Side-chain swaps in a nanobody against a HEPN domain protein

The target was a HEPN domain-containing protein, or possibly one domain of it. The site addressed by the binder, a nanobody, was mostly helical and mixed hydrophobic side chains with charged ones.

Target sequence: MFDKEEFERWIAQASDTLNSARQDYSTKSYNWCCFKAQQAAEYAVKGLLKGLGVSAYGHSIVKLLRDLEIYGLSIQTLTSCAKTLDRHYVPARYPDAFTEGSPFEFYDDKTALEALSCAEKICDFCIANRKKYE

Starting nanobody sequence: QWQLVESGGGLVQAGGSLRLSCTASGFIISNVIYGWYRQTAGNEREWVAFIYRLIGALYADSVKGRFTISRDNAKNTVYLQMNSLKPEDTAVYYCAADDLYSPHNELYWGQGTPVTVSS

In silico complex, binder last:
Amino acid sequence: MFDKEEFERWIAQASDTLNSARQDYSTKSYNWCCFKAQQAAEYAVKGLLKGLGVSAYGHSIVKLLRDLEIYGLSIQTLTSCAKTLDRHYVPARYPDAFTEGSPFEFYDDKTALEALSCAEKICDFCIANRKKYE
Amino acid sequence: QWQLVESGGGLVQAGGSLRLSCTASGFIISNVIYGWYRQTAGNEREWVAFIYRLIGALYADSVKGRFTISRDNAKNTVYLQMNSLKPEDTAVYYCAADDLYSPHNELYWGQGTPVTVSS
Repeated sequence: MFDKEEFERWIAQASDTLNSARQDYSTKSYNWCCFKAQQAAEYAVKGLLKGLGVSAYGHSIVKLLRDLEIYGLSIQTLTSCAKTLDRHYVPARYPDAFTEGSPFEFYDDKTALEALSCAEKICDFCIANRKKYE
Repeated sequence: QWQLVESGGGLVQAGGSLRLSCTASGFIISNVIYGWYRQTAGNEREWVAFIYRLIGALYADSVKGRFTISRDNAKNTVYLQMNSLKPEDTAVYYCAADDLYSPHNELYWGQGTPVTVSS
């Protein structure tokens, strides 16, 4: 039985995070926009897994989507977006990802726009596939 | 199979307005991210505005406050309302769609609608 209430509270968190990412884009905080885009997609996929009654751990969207595939969902069209977003989880926040400088120096509007688009795609996928369990 | 058809371009004086339309056919519009790009001769296409289901509308800095993107799902149509037009807005305007079920870097393009803003 699908846990609608658990799904909806994770989707609400995903949506709020995505709006926060949009605000970071508007203020040109592109590294934070990318990080929050990854977080929003992570929350949406976790919401769908938790709705199915599945434990969902970790931060890799690629791995979380593979767990959904076990439940018969076709996820191949999201793989490129998932990989793109997973690349941001560490480097968007930690200078250790760069030989010099800080993350904000290495992120730009094109990268952030791509991250927002990827997060939108993954969030929309999770919302659309919830309908299979109504 | 499915197509994007732009309309509404033309010649307008600086300070004027135009409304571009992009009608989609052959797919369900609700799961597609739409945008407008523009291209001047000898340059790459540059994004102008995107409209998302969850995020809402985003605009390039050069058009913010003057252009408004909107969508009408019942008509499978996306609009770009262009106000306070400037000569530098002269370009061919392209509707683009990012299908949620296609690879991330694949955009579908219309044929373009030319806009000329005279000074």

All structures and the effects of all swaps were computed predictions, not measurements. Residues are numbered sequentially along each chain, without an antibody numbering scheme.

In the starting model, the nanobody's second binding loop, CDR2, supplied much of the interface, lying against target residues that included Leu18, Arg22, Leu116 and Glu120. CDR1 and CDR3 contacted the target's Ser117 to Asp124 stretch, while the framework reached its Tyr25, Lys28 and Leu113. Each trial altered the best design so far, initially this starting sequence.

In the first trial, histidine in place of the binder's Arg53 was predicted to be about neutral for binding, and it was not kept. This CDR2 arginine had formed a salt bridge with target Asp124. Histidine lost the bridge but still rested against Asp124 and retained the backbone hydrogen bond to target Glu120, suggesting that the charge pair was dispensable.

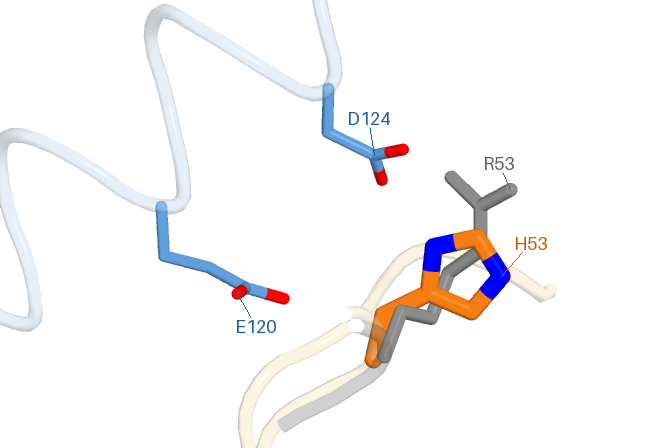
Histidine (orange) in place of binder Arg53 (gray), with target Glu120 and Asp124 in blue. Throughout, dashed lines are the polar contacts of just the one model drawn; some don't hold up in repeat predictions, and the text doesn't count them.

Valine in place of the binder's Leu58, in the second trial, was a large loss for predicted binding. The CDR2 leucine had lain against target Arg22 and Tyr25, whereas the variant could not be placed reliably on the target. Valine is also hydrophobic, but it is shorter and probably lacked the necessary reach.

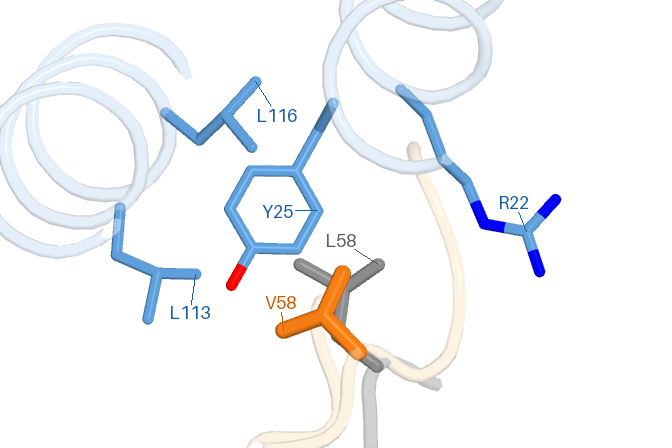
Valine in place of binder Leu58, with target Arg22, Tyr25, Leu113 and Leu116.

With asparagine in place of the binder's Tyr52, the third trial's complex was predicted to form far less readily. This CDR2 tyrosine had hydrogen-bonded to target Ser117 and pressed against both Ser117 and Glu120. No dependable arrangement emerged for the variant. Asparagine can form hydrogen bonds too, so the length and broad face of tyrosine may have been what was missing.

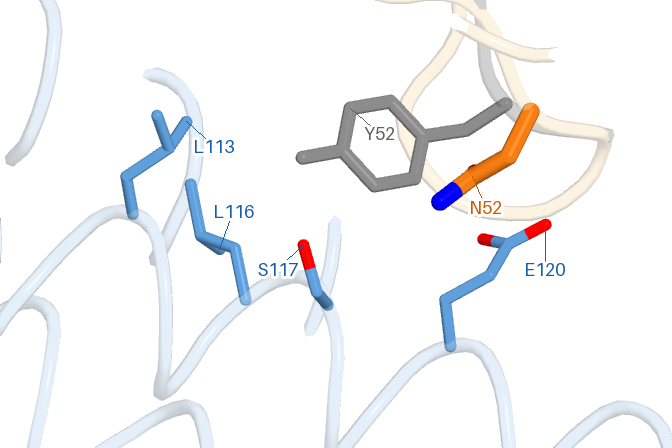
Asparagine in place of binder Tyr52, overlaid on the earlier design's pose, with target Leu113, Leu116, Ser117 and Glu120.

The fourth trial put alanine in place of Asp99 and aspartate in place of His104, both in the binder's CDR3. As far as predicted binding went, the pair was beneficial, and it was carried forward. Asp99 had only grazed target Lys121, and His104 target Ser80, while neither replacement held a lasting contact. Elsewhere, binder Ile33 gained packing against target Lys121, and binder Ile55 lost its backbone hydrogen bond to target Glu120. These shifts did not clearly explain the gain, and neither swap could be credited alone.

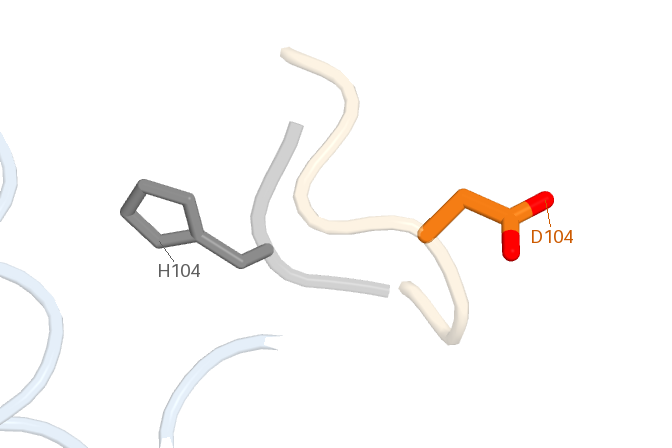
Aspartate in place of binder His104, with the old binder overlaid on the new pose and no target residue near enough to draw.

In the fifth trial, phenylalanine in place of the binder's Val32 was a gain for predicted binding, and it joined the best design so far. Neither residue at this CDR1 position touched the target consistently. Binder Ile55 regained its backbone hydrogen bond to target Glu120, while binder Asp98 stopped packing against target Lys121. The larger side chain may have acted indirectly, by changing how the loops sat.

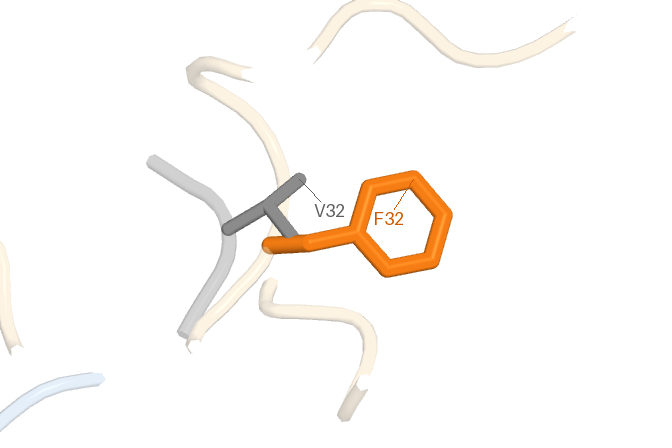
Phenylalanine in place of binder Val32, with no target residue near enough to draw.

With tyrosine in place of the binder's Arg53, in the sixth trial, the complex was expected to form far less readily. The backbone hydrogen bond to target Glu120 survived, and the salt bridge to target Asp124 disappeared. Histidine had lost that bridge without evident cost in the starting design, so charge alone was an unlikely explanation. This time, binder Leu58 also lost its packing against target Tyr25, and binder Asn105 lost a hydrogen bond to target Lys121, hinting that the bulkier ring disturbed the wider interface.

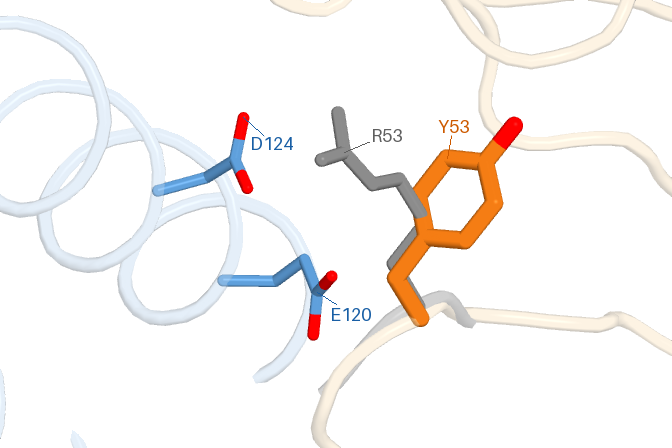
Tyrosine in place of binder Arg53, with target Glu120 and Asp124.

In the seventh trial, tryptophan in place of the binder's Ile55 was strongly detrimental to modelled binding. This CDR2 isoleucine had nestled against target Leu18, Arg22 and Leu116, with backbone hydrogen bonds to Arg22 and Glu120. The variant's position on the target was uncertain. Tryptophan offers plenty of nonpolar surface, but its double ring was probably too large for the space.

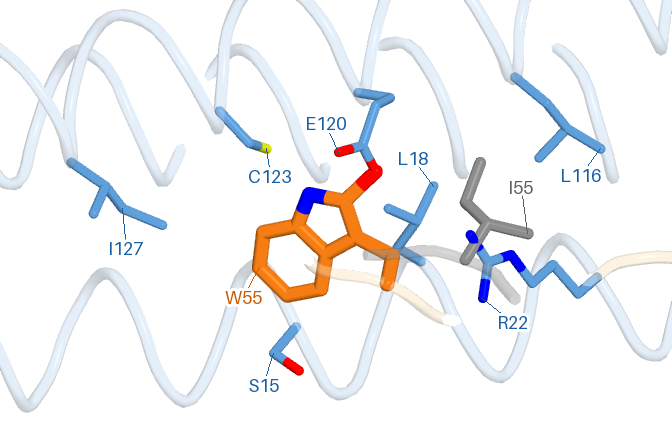
Tryptophan in place of binder Ile55, with target residues including Leu18, Arg22, Leu116 and Glu120.

Glutamate in place of the binder's Ile55, the eighth trial, was a large predicted loss for binding. It yielded no trustworthy structure of the complex. Although glutamate might seem a partner for target Arg22, it would also bring a charge against the target's Leu18 and Leu116, and near the like-charged Glu120.

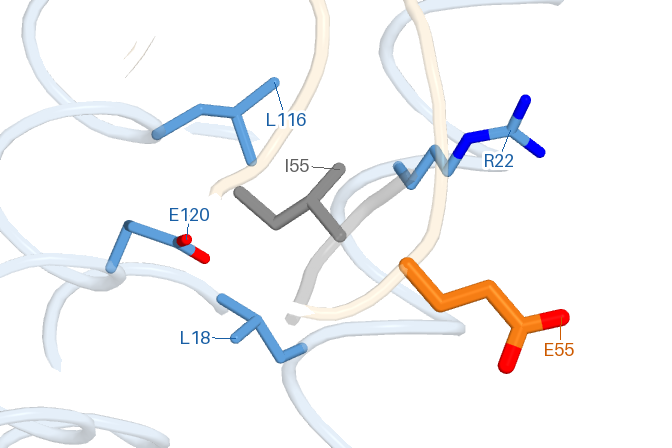
Glutamate in place of binder Ile55, overlaid on the earlier design's pose, with target Leu18, Arg22, Leu116 and Glu120.

With lysine in place of the binder's Ile55, in the ninth trial, the complex was predicted to form far less readily. Again, the nanobody could not be positioned with confidence. Since both charges and a large aromatic had fared badly, the patch around target Leu18 and Leu116 appeared to need a moderately sized hydrophobic partner.

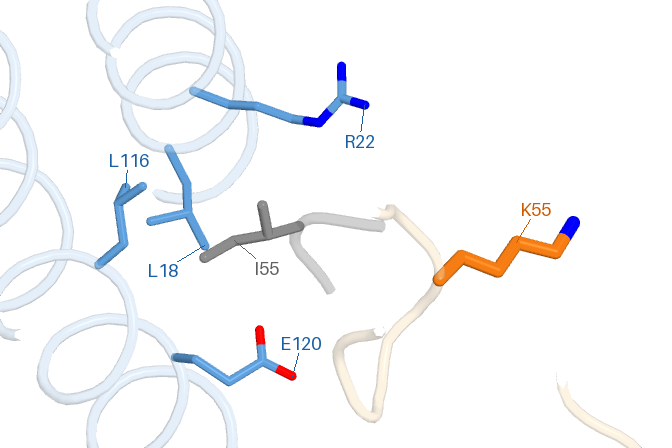
Lysine in place of binder Ile55, overlaid on the earlier design's pose, with target Leu18, Arg22, Leu116 and Glu120.

The tenth trial repeated valine in place of the binder's Leu58, now alongside Phe32, Ala99 and Asp104. For predicted binding, it was strongly detrimental. Leucine had leaned on target Tyr25, whereas valine merely brushed target Arg22 and Leu113. Binder Tyr101 gained packing against target Phe125, evidently without compensating. A large loss in both backgrounds strengthened the inference that leucine's reach mattered.

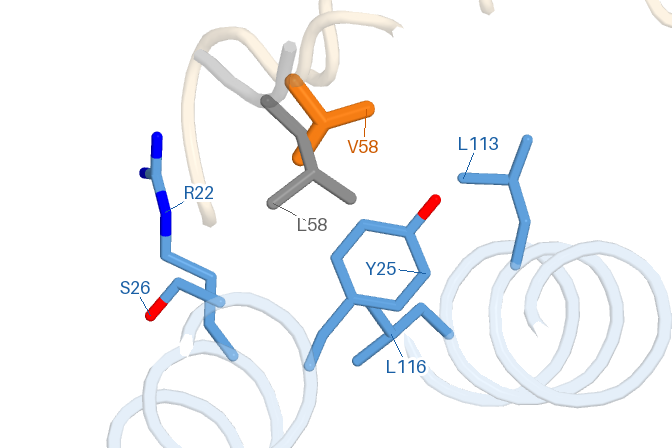
Valine in place of binder Leu58, with target Arg22, Tyr25, Ser26, Leu113 and Leu116.

Proline in place of the binder's Tyr34, in the eleventh trial, was a large gain for predicted binding and was carried forward. Neither residue at this CDR1 position made a persistent contact with the target, so the contacts did not explain the result. Proline restricts the backbone and might have favored a suitable loop shape, or removing the tyrosine ring might have given its neighbors room.

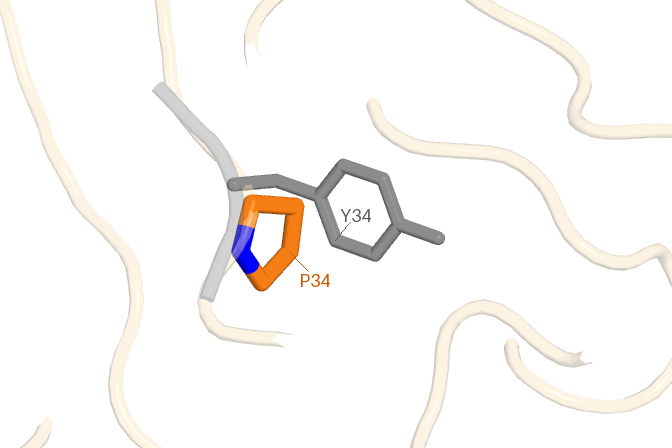
Proline in place of binder Tyr34, with no target residue near enough to draw.

With phenylalanine in place of the binder's Tyr101, the twelfth trial's complex was expected to form less readily. In the best design so far, this CDR3 tyrosine hydrogen-bonded to target Asp124 and lay against target Phe125. Phenylalanine, which lacks the hydroxyl, lost that bond and only skimmed target Thr77 and Phe125. The hydroxyl may therefore have helped hold the ring in position.

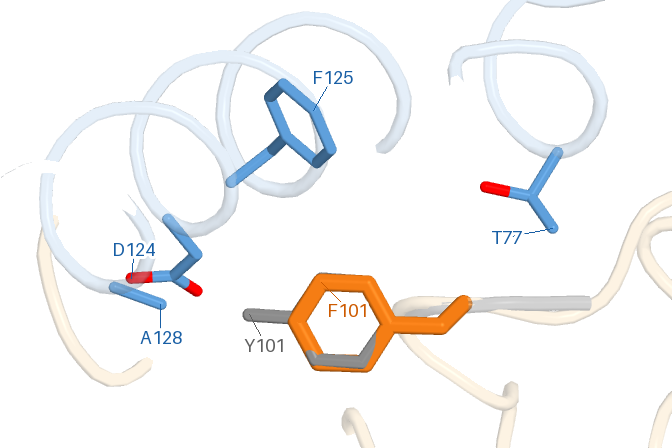
Phenylalanine in place of binder Tyr101, with target Thr77, Asp124, Phe125 and Ala128.

In the thirteenth trial, isoleucine in place of the binder's Leu54 was roughly neutral as far as computed binding went, and leucine stayed. Isoleucine preserved this CDR2 position's packing against target Leu18, Glu120 and Cys123, along with the backbone hydrogen bond to Glu120. It no longer reached target Asp124 or Ile127, which suggested that those contacts mattered less.

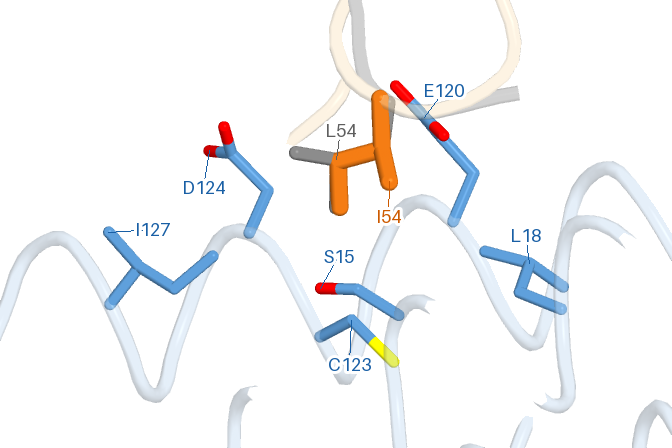
Isoleucine in place of binder Leu54, with target residues including Leu18, Glu120, Cys123, Asp124 and Ile127.

Lysine in place of the binder's Tyr52, the fourteenth trial, was a large loss for modelled binding. Tyrosine's contacts with target Ser117 and Glu120 gave way to a complex too uncertain to interpret. Lysine could in principle pair with Glu120, but like asparagine it has no flat ring, a plausible reason for both results.

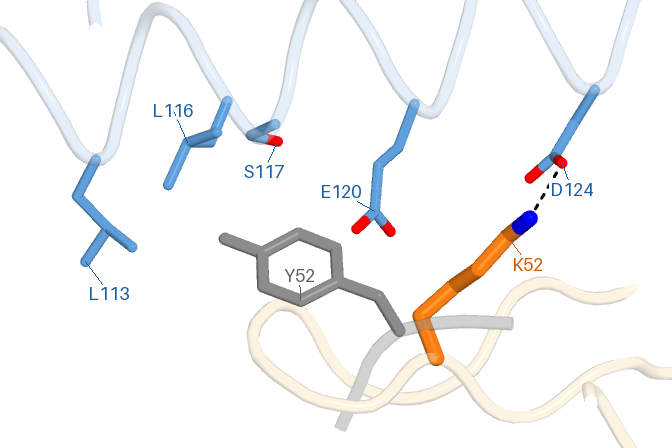
Lysine in place of binder Tyr52, with target Leu113, Leu116, Ser117, Glu120 and Asp124.

The fifteenth trial put aspartate in place of Ser30 in the binder's CDR1 and lysine in place of Asp98 in its CDR3. Upon these swaps, the complex was predicted to form far less readily. Position 30 had no stable target contact before or after. Asp98 had formed a salt bridge with target Lys121, whereas the new lysine scarcely met target Ser117. The nanobody shifted, and its Ile33 lost contact with Lys121. Repulsion between the lysines was a plausible cause, although neither swap was tested alone.

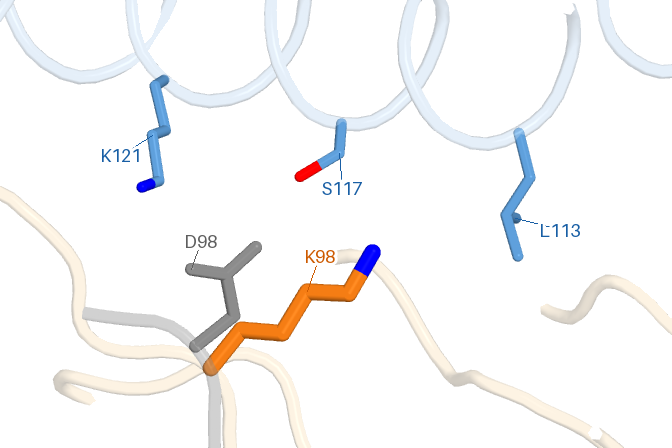
Lysine in place of binder Asp98, with target Leu113, Ser117 and Lys121.

The best design overall came from the eleventh trial and carried Phe32, Pro34, Ala99 and Asp104. It ranked far above the start in predicted binding, and its interface was modelled with confidence.

Final nanobody sequence: QWQLVESGGGLVQAGGSLRLSCTASGFIISNFIPGWYRQTAGNEREWVAFIYRLIGALYADSVKGRFTISRDNAKNTVYLQMNSLKPEDTAVYYCAADALYSPDNELYWGQGTPVTVSS

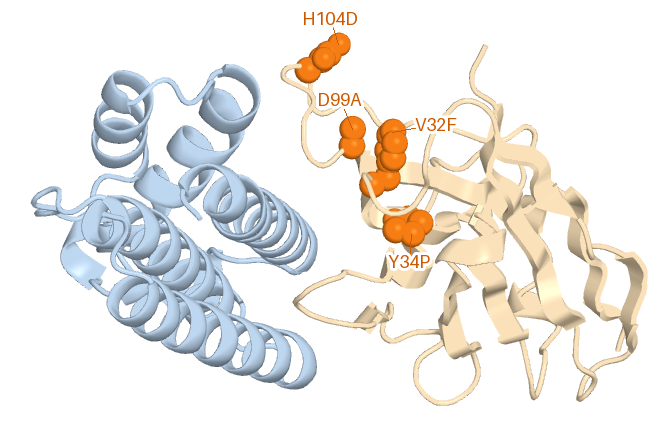
The whole final complex, with the target pale blue, the binder pale orange and the side chains that differ from the start as orange spheres.

Against this target, the predictions favored a closely fitting CDR2: tyrosine at binder position 52 against target Ser117 and Glu120, leucine or isoleucine at 54 against Leu18 and Cys123, isoleucine at 55 against Leu18, Arg22 and Leu116, and leucine at 58 against Tyr25. Position 53 accepted arginine or histidine. In CDR3, they favored tyrosine at 101 for target Asp124 and Phe125 and, less certainly, aspartate at 98 opposite target Lys121. They also favored binder residues without steady target contact, namely Phe32, Pro34 and the combination of Ala99 with Asp104. They argued against charge or great bulk at binder position 55, trading the ring at 52 for asparagine or lysine, tyrosine at 53, shortening 58, removing the hydroxyl at 101, and combining aspartate at 30 with lysine at 98.